Editing a nanobody against an archaeal citrate lyase ACP

The starting design was a 120-residue nanobody (VHH) that used its CDR loops and part of its framework to cover a largely helical face of the target, citrate lyase ACP from Archaea. All structures and outcomes here came from prediction, with nothing measured in an assay.

Target sequence (possibly one domain of the protein): MTERRLKREGVAGTYEREDCIVKLSPAEPGSGIKIEIEGKSRDVFRDEVFRLLEETLKGMGIEDAKVWSKGASPLNFTIIARTKAAAIKGGAFE

Starting nanobody: QVQLQESGGGLVQPGGSLRLSCAASGSPVSEMNLGWYRQDPGKGRELVALIFGGDPPNYAGSVKGRFTISRDNAKNTVYLEMSSLKPEDTAVYYCNAVIDTRSGGTEEFWGQGTQVTVSS

Predicted structure:
Amino acid sequence: MTERRLKREGVAGTYEREDCIVKLSPAEPGSGIKIEIEGKSRDVFRDEVFRLLEETLKGMGIEDAKVWSKGASPLNFTIIARTKAAAIKGGAFE
Amino acid sequence: QVQLQESGGGLVQPGGSLRLSCAASGSPVSEMNLGWYRQDPGKGRELVALIFGGDPPNYAGSVKGRFTISRDNAKNTVYLEMSSLKPEDTAVYYCNAVIDTRSGGTEEFWGQGTQVTVSS
């Protein structure tokens, strides 16, 4: 698989109902994916949101990233969509 | 089960245009997270364009301004309009869909791909 790297901060999504904000930032090679989740879904579905963010980034070939997310009960495919959009905006496919 | 079928690929000269189509069945495209990817031999798939909900589409930097993703919910089809094609756009193009399942998980589907070749 081709390894992709974030070149800049990328942000997608909103804090509207059933949406989330995903912010991706470059990280040191080898640091892995470090995730911080805030907002209403934080305490109830935290592990599932972590998994979706991490799996989506790894599926795109991104192994090192800083991730911040805040959601208002986001749907799973919305989390995936916002993560992909943030990765594009963060320059991973330049 | 969701099925995706790409079409519209072919051989085109540099500067030319193509329209790729991805016909979906098994679920409405309005309920999908949709994208186009492309792949060179021996490399991983590269995200090209995304369309989701009512948001503006997102494009890889290498295709922005030249490619347009859209969907037609009535035909259950997603499109990639490609213009100003370059030799480096040569690849197999894949349609991708992600849906939420009734069980609370997600499922991802890929088409079989359609070849685009840009050559003199």
């Amino acid at each position: 698989m081709t390894e992709r790297r974030l070149k800049r901060e990328g942000v997608a999504g909103t804090y509207e109902r059933e949406d989330c904000i995903v912010k991706l930032s470059p990280a040191e090679p080898g640091s892995g994916i470090k995730i911080e989740i805030e907002g209403k879904s934080r305490d109830v579905f935290r592990d599932e949101v972590f998994r979706l963010l991490e799996e989506t980034l790894k599926g795109m070939g991104i192994e090192d990233a800083k991730v911040w997310s805040k959601g208002a009960s986001p749907l799973n495919f919305t989390i995936i969509a916002r993560t992909k959009a943030a990765a594009i905006k963060g320059g991973a496919f330049e | 089960q969701v099925q995706l079928q790409e079409s519209g690929g072919g051989l085109v000269q540099p500067g030319g245009s193509l329209r790729l189509s991805c016909a979906a069945s098994g679920s409405p495209v309005s309920e999908m997270n949709l994208g186009w990817y492309r792949q060179d031999p021996g490399k991983g798939r590269e995200l090209v364009a995304l369309i989701f909900g009512g948001d503006p589409p997102n494009y890889a930097g290498s295709v922005k301004g030249r490619f347009t993703i859209s969907r037609d919910n009535a035909k259950n089809t997603v499109y990639l309009e490609m213009s100003s094609l370059k030799p480096e756009d040569t690849a197999v193009y894949y349609c991708n869909a992600v849906i939420d399942t009734r069980s609370g998980g997600t499922e991802e589907f890929w088409g079989q791909g359609t070849q685009v070749t840009v050559s003199s």

Numbering runs sequentially along each chain, without an antibody scheme. The binder's CDR3 lay over target Asn76, Phe77 and Ile80, while Asn33 in CDR1 met target Ala81. In CDR2, Phe52 and Leu50 rested along the helix, and Asp55 formed a salt bridge with target Arg82. From the framework, Tyr37 hydrogen-bonded to target Lys84, Leu47 met target Ile88 and Phe93, and Glu46 lay against target Arg4.

Each design was compared with the parent sequence, meaning the best one up to that point.

1. Phe52Val, in CDR2, weakened the modelled interaction. The phenyl ring had covered target Phe77, Thr78 and Ala81, and with valine the nanobody could not be placed reliably. Valine is also hydrophobic but much shorter, so it probably could not span that patch. Phe52 stayed.

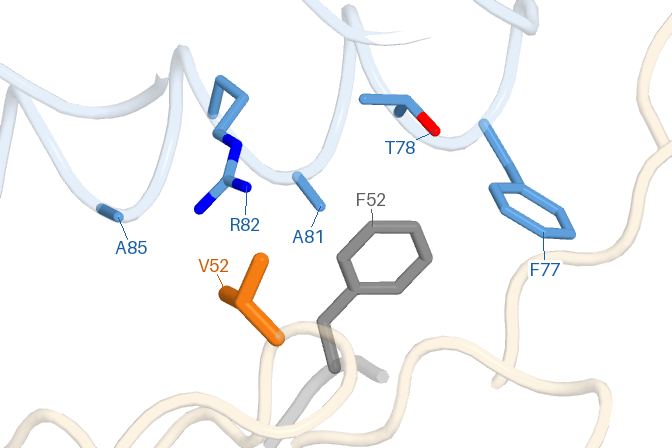
Phe52Val near target Phe77, Thr78, Ala81 and Arg82, with the old side chain gray, the new one orange and target residues blue. Dashes in these pictures mark polar contacts in a single prediction; only those that persist from model to model count as bonds in the text.

2. Val98Lys, in CDR3, underperformed badly in silico and was dropped. Valine had only grazed target Phe77, Ile80 and Lys84, yet the variant had no dependable docking position. A long, positive side chain would plausibly be unwelcome beside hydrophobic residues and another lysine.

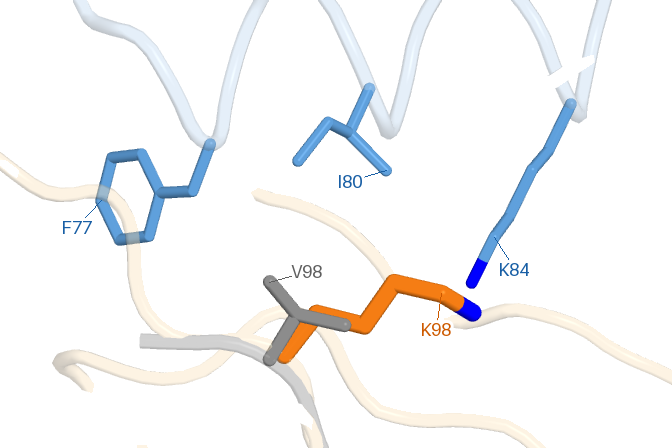
Val98Lys, overlaid on the parent's pose, with target Phe77, Ile80 and Lys84.

3. Asn33Met in CDR1 and Leu50Asp in CDR2, made together, gave a weaker modelled interaction. Methionine extended the asparagine's contact with target Ala81 to Ile80 and Lys84. Aspartate gave up the leucine's packing against target Lys84 and Ile88 and merely brushed Lys84, which binder Leu47 now contacted. Lost hydrophobic cover at position 50 could explain the result, but the edits were not separated, and neither was kept.

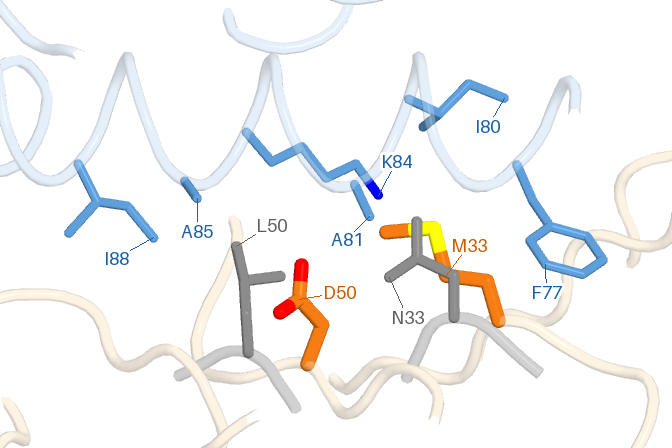
Asn33Met and Leu50Asp with target Ile80, Ala81, Lys84 and Ile88.

4. With Thr106Trp, in CDR3, the modelled interaction was essentially unchanged. Tryptophan kept the threonine's contacts with target Asn76 and Ile80 and also reached the target's Leu52. However, binder Asp100 lost its contact with target Asn76 and its hydrogen bond to the Phe77 backbone. Gains and losses may have cancelled, and the parent sequence stood.

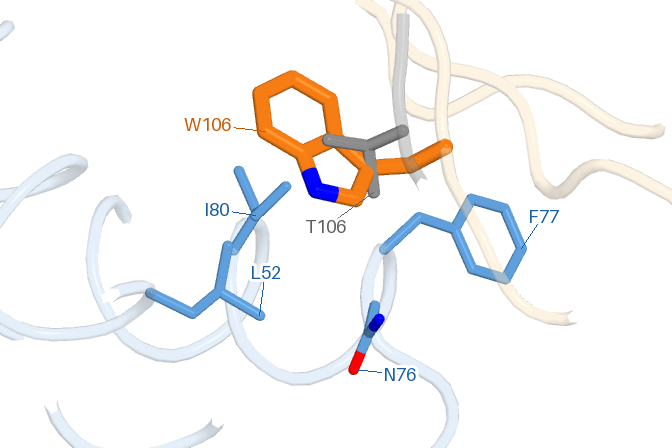
Thr106Trp with target Leu52, Asn76, Phe77 and Ile80.

5. Asn33Tyr, in CDR1, made the modelled interaction much weaker. Asparagine had sat against target Ala81, whereas the tyrosine variant yielded no trustworthy complex. A large, rigid ring may simply not fit so close to the helix. The edit was discarded.

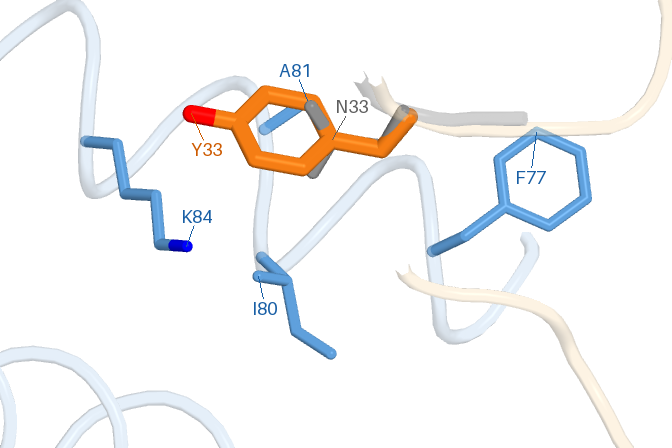
Asn33Tyr with target Phe77, Ile80, Ala81 and Lys84.

6. Asp100Val, in CDR3, underperformed by a wide margin in silico and was left behind. Aspartate had contacted target Asn76 and Phe77 and hydrogen-bonded to the Phe77 backbone. With valine, the binding arrangement became uncertain. Valine cannot make that side-chain bond, but design 4 had lost it without harm, so the polar aspartate may also have helped shape the loop.

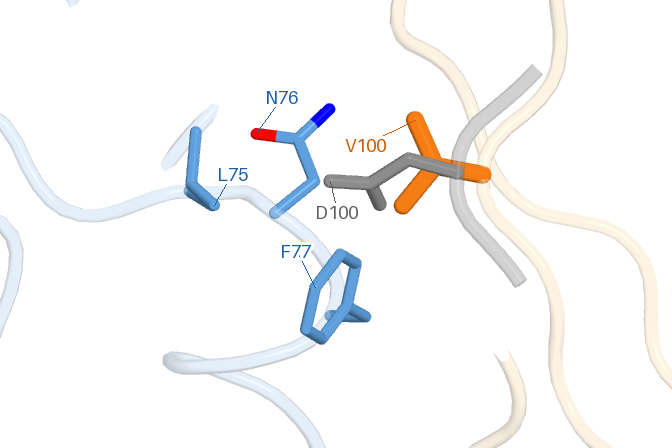
Asp100Val with target Leu75, Asn76 and Phe77.

7. Asn58Asp, in CDR2, strengthened the modelled interaction. Asparagine had made only glancing contact with target Ala85, Ile88 and Lys89. Aspartate settled against Ile88 and formed a salt bridge with Lys89. Since the two side chains are nearly the same size, the added negative charge was the likely benefit. This design became the parent sequence.

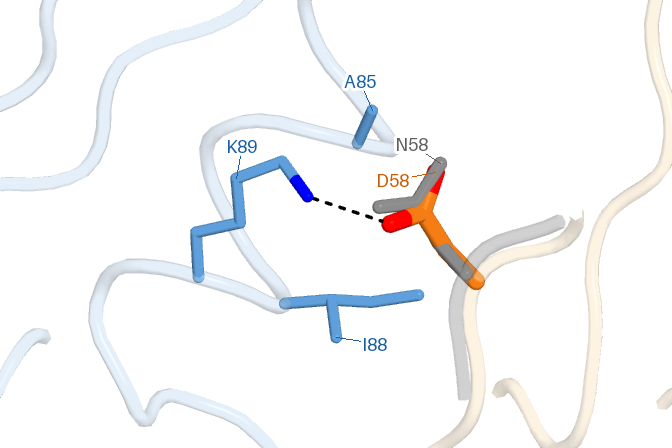
Asn58Asp with target Ala85, Ile88 and Lys89.

8. After Glu108Pro, in CDR3, the modelled interaction was far weaker. Glutamate had been only marginally in contact with target Lys84, and the proline variant could not be docked with confidence. So light a contact does not readily explain the loss. Proline may have distorted the loop's backbone, and it also removed a negative charge near the lysine. Glu108 was retained.

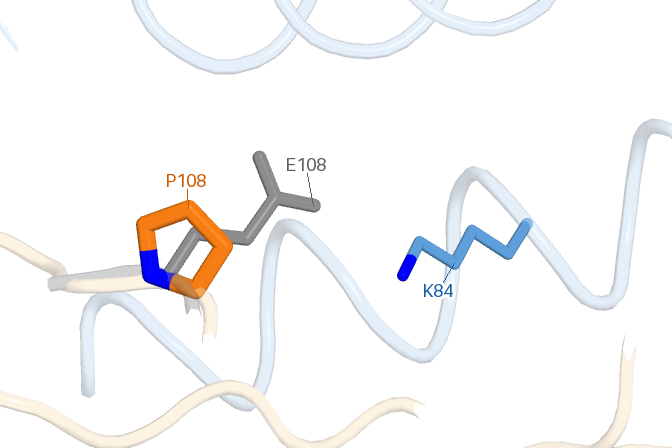
Glu108Pro with target Lys84.

9. Asn33Leu, in CDR1, greatly outperformed the parent sequence in silico and was carried forward. Leucine kept the contact with target Ala81 and added Ile80, apparently matching this nonpolar spot without tyrosine's bulk.

The rest of the interface adjusted too. Binder Gly44 gained a backbone hydrogen bond to target Thr2, binder Glu46 met target Phe93, and binder Asp58 met target Ala85. Binder Asn96 lost a hydrogen bond to target Lys84, while binder Asp100 lost its contact with target Asn76 and its bond to the Phe77 backbone. That backbone bond again looked dispensable.

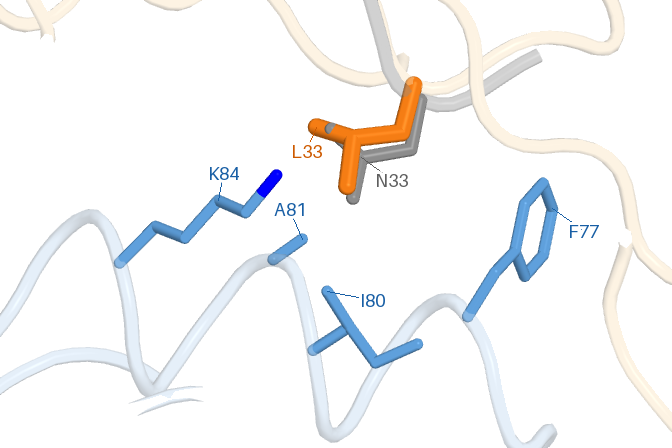
Asn33Leu with target Phe77, Ile80, Ala81 and Lys84.

10. Gly53Leu in CDR2 and Gly104Asn in CDR3 together made the modelled interaction stronger. Gly53 had no consistent contact, whereas leucine lay against target Phe77. Asn104 kept the glycine's backbone hydrogen bond to target Asn76, added bonds to that residue's backbone and side chain, and nestled against Leu75 and Asn76. Binder Glu46 lost a salt bridge with target Arg4, and binder Asp58 lost touch with target Ala85. Both new side chains suited their neighbors chemically, so either could have contributed. The pair joined the parent sequence.

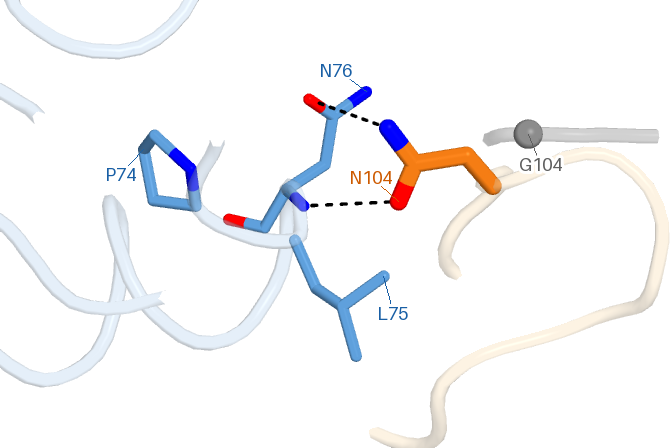
Gly104Asn with target Pro74, Leu75 and Asn76.

11. Ile99Thr, in CDR3, performed about the same as the parent sequence in silico and was not adopted. Both side chains only skimmed target Phe77, suggesting that little depended on hydrophobicity here. The salt bridge between binder Glu46 and target Arg4 returned without evident benefit.

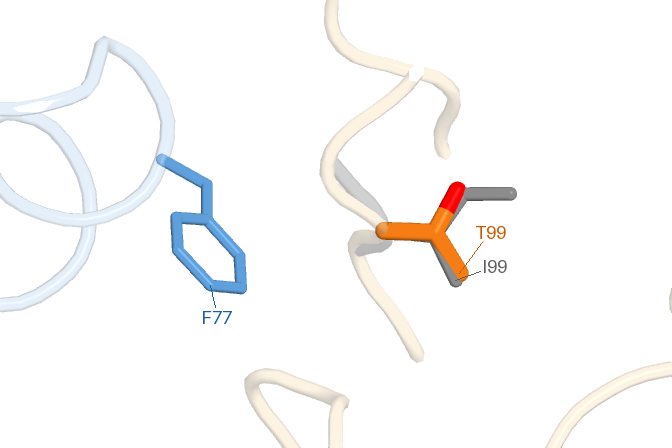
Ile99Thr with target Phe77.

12. The modelled interaction got weaker with Phe52Ser, in CDR2. In this parent the ring covered target Phe77, Thr78, Ala81 and Arg82, while serine held no lasting contact. Binder Leu33 and Val98 closed in on target Phe77, and binder Asn96 regained its bond to target Lys84, but that did not compensate. As with valine, the likely problem was the loss of a broad nonpolar surface, and Phe52 stayed.

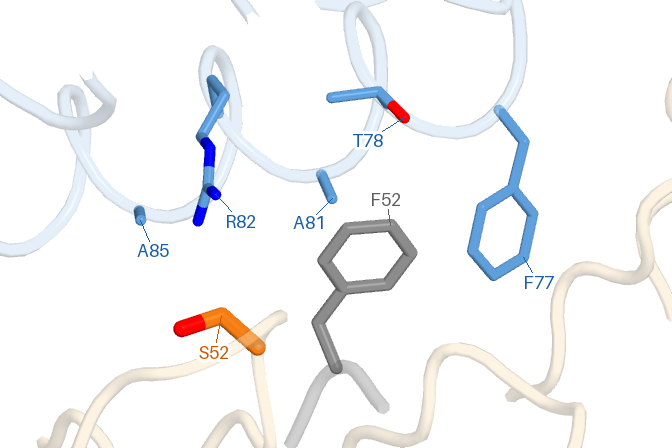
Phe52Ser with target Phe77, Thr78, Ala81 and Arg82.

13. Tyr59Phe, in CDR2, left the modelled interaction much as it was. Either ring made just a faint contact with target Ile88, so the hydroxyl seemed to matter little. Binder Glu46 lost its contact with target Phe93 at no clear cost. The parent sequence kept its tyrosine.

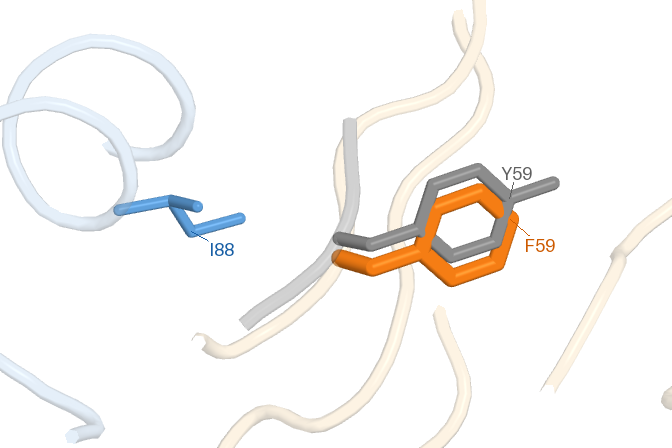
Tyr59Phe with target Ile88.

14. Leu50Ser, in CDR2, underperformed in silico and was set aside. Leucine had rested against target Lys84, Ala85 and Ile88, whereas serine scarcely reached Ile88. A short polar residue probably left that surface uncovered, consistent with what aspartate did in the paired edits of design 3.

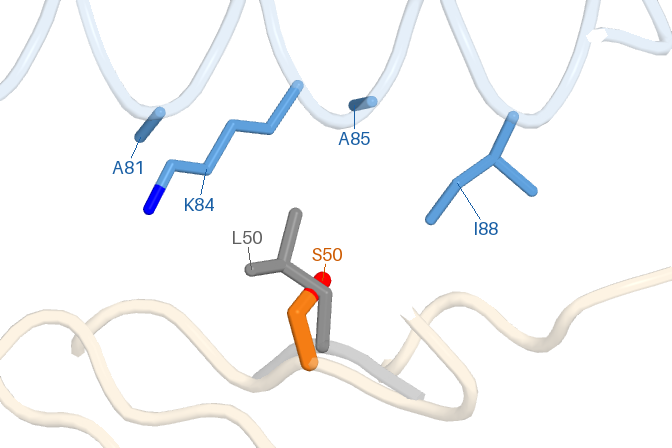
Leu50Ser with target Ala81, Lys84, Ala85 and Ile88.

15. Asp58Glu, in CDR2, made no real difference to the modelled interaction. The longer acid preserved the salt bridge with target Lys89 and contacted Ala85 in place of Ile88, while binder Leu50 also lost contact with Ile88. Along with design 7, this suggested that charge mattered more than exact length. Asp58 remained.

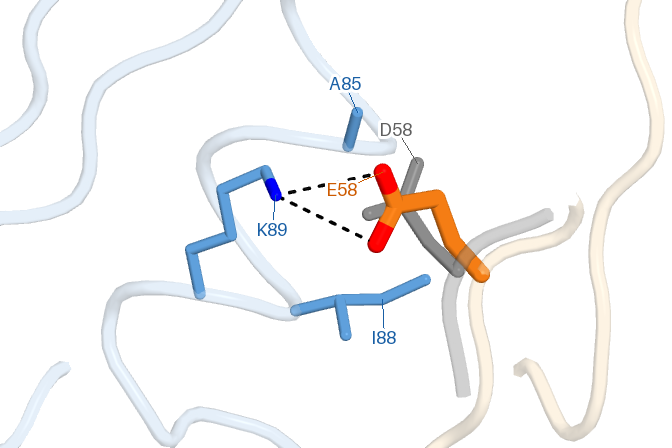
Asp58Glu with target Ala85, Ile88 and Lys89.

16. Leu33Lys, in CDR1, sharply weakened the modelled interaction and was not kept. Leucine had fitted against target Ile80 and Ala81, and with lysine no convincing placement emerged. The edit probably forced a charge into a nonpolar spot, close to the like charge of target Lys84.

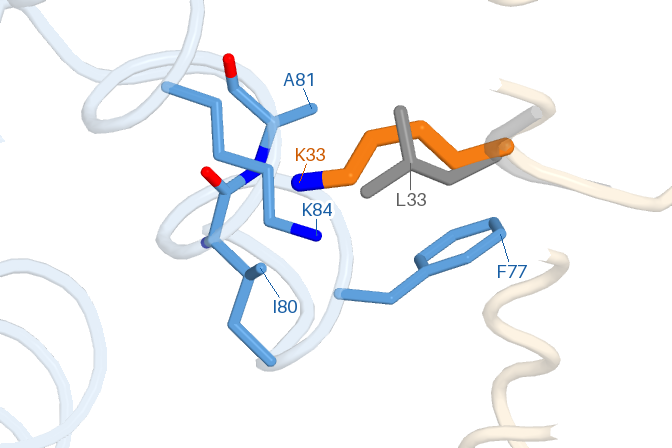
Leu33Lys, overlaid on the parent's pose, with target Phe77, Ile80, Ala81 and Lys84.

The best overall was design 10, carrying Asn33Leu, Gly53Leu, Asn58Asp and Gly104Asn. It far outperformed the starting design in silico, and its interface was predicted with confidence.

Final nanobody: QVQLQESGGGLVQPGGSLRLSCAASGSPVSEMLLGWYRQDPGKGRELVALIFLGDPPDYAGSVKGRFTISRDNAKNTVYLEMSSLKPEDTAVYYCNAVIDTRSNGTEEFWGQGTQVTVSS

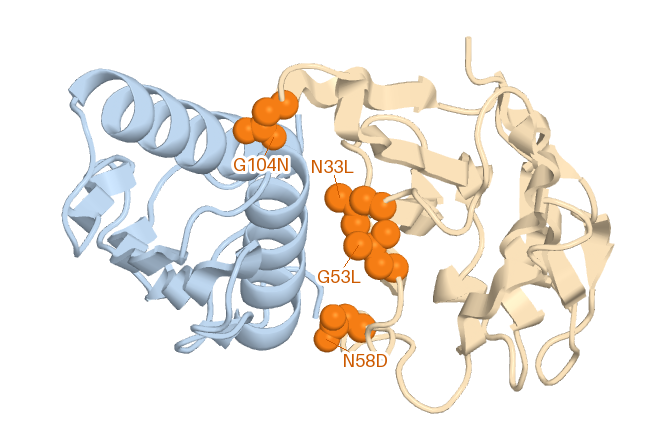
The whole final complex, with the target pale blue, the binder pale orange and side chains that differ from the start as orange spheres.

For this target, the predictions favored hydrophobic cover along the helix from Phe77 to Ile88. On the binder, that meant leucine at 33 against target Ile80 and Ala81, phenylalanine at 52 over target Phe77 through Arg82, and leucine at 50 against target Lys84, Ala85 and Ile88. Framework Leu47 extended this cover to target Phe93, though it was never edited.

Around that core, the predictions favored an acid at binder position 58, either aspartate or glutamate, facing target Lys89. They also favored keeping Asp100 beside target Phe77. Leu53 against target Phe77 and Asn104 hydrogen-bonding to target Asn76 were supported only as a pair. The polar contacts from binder Asp55 to target Arg82 and binder Tyr37 to target Lys84 persisted but went untested. Binder positions 59, 99 and 106 tolerated the substitutions tried without improving.

The changes to avoid, by these predictions, were lysine at binder position 33 or 98, tyrosine at 33, small residues at 52, short polar residues at 50, valine at 100 and proline at 108.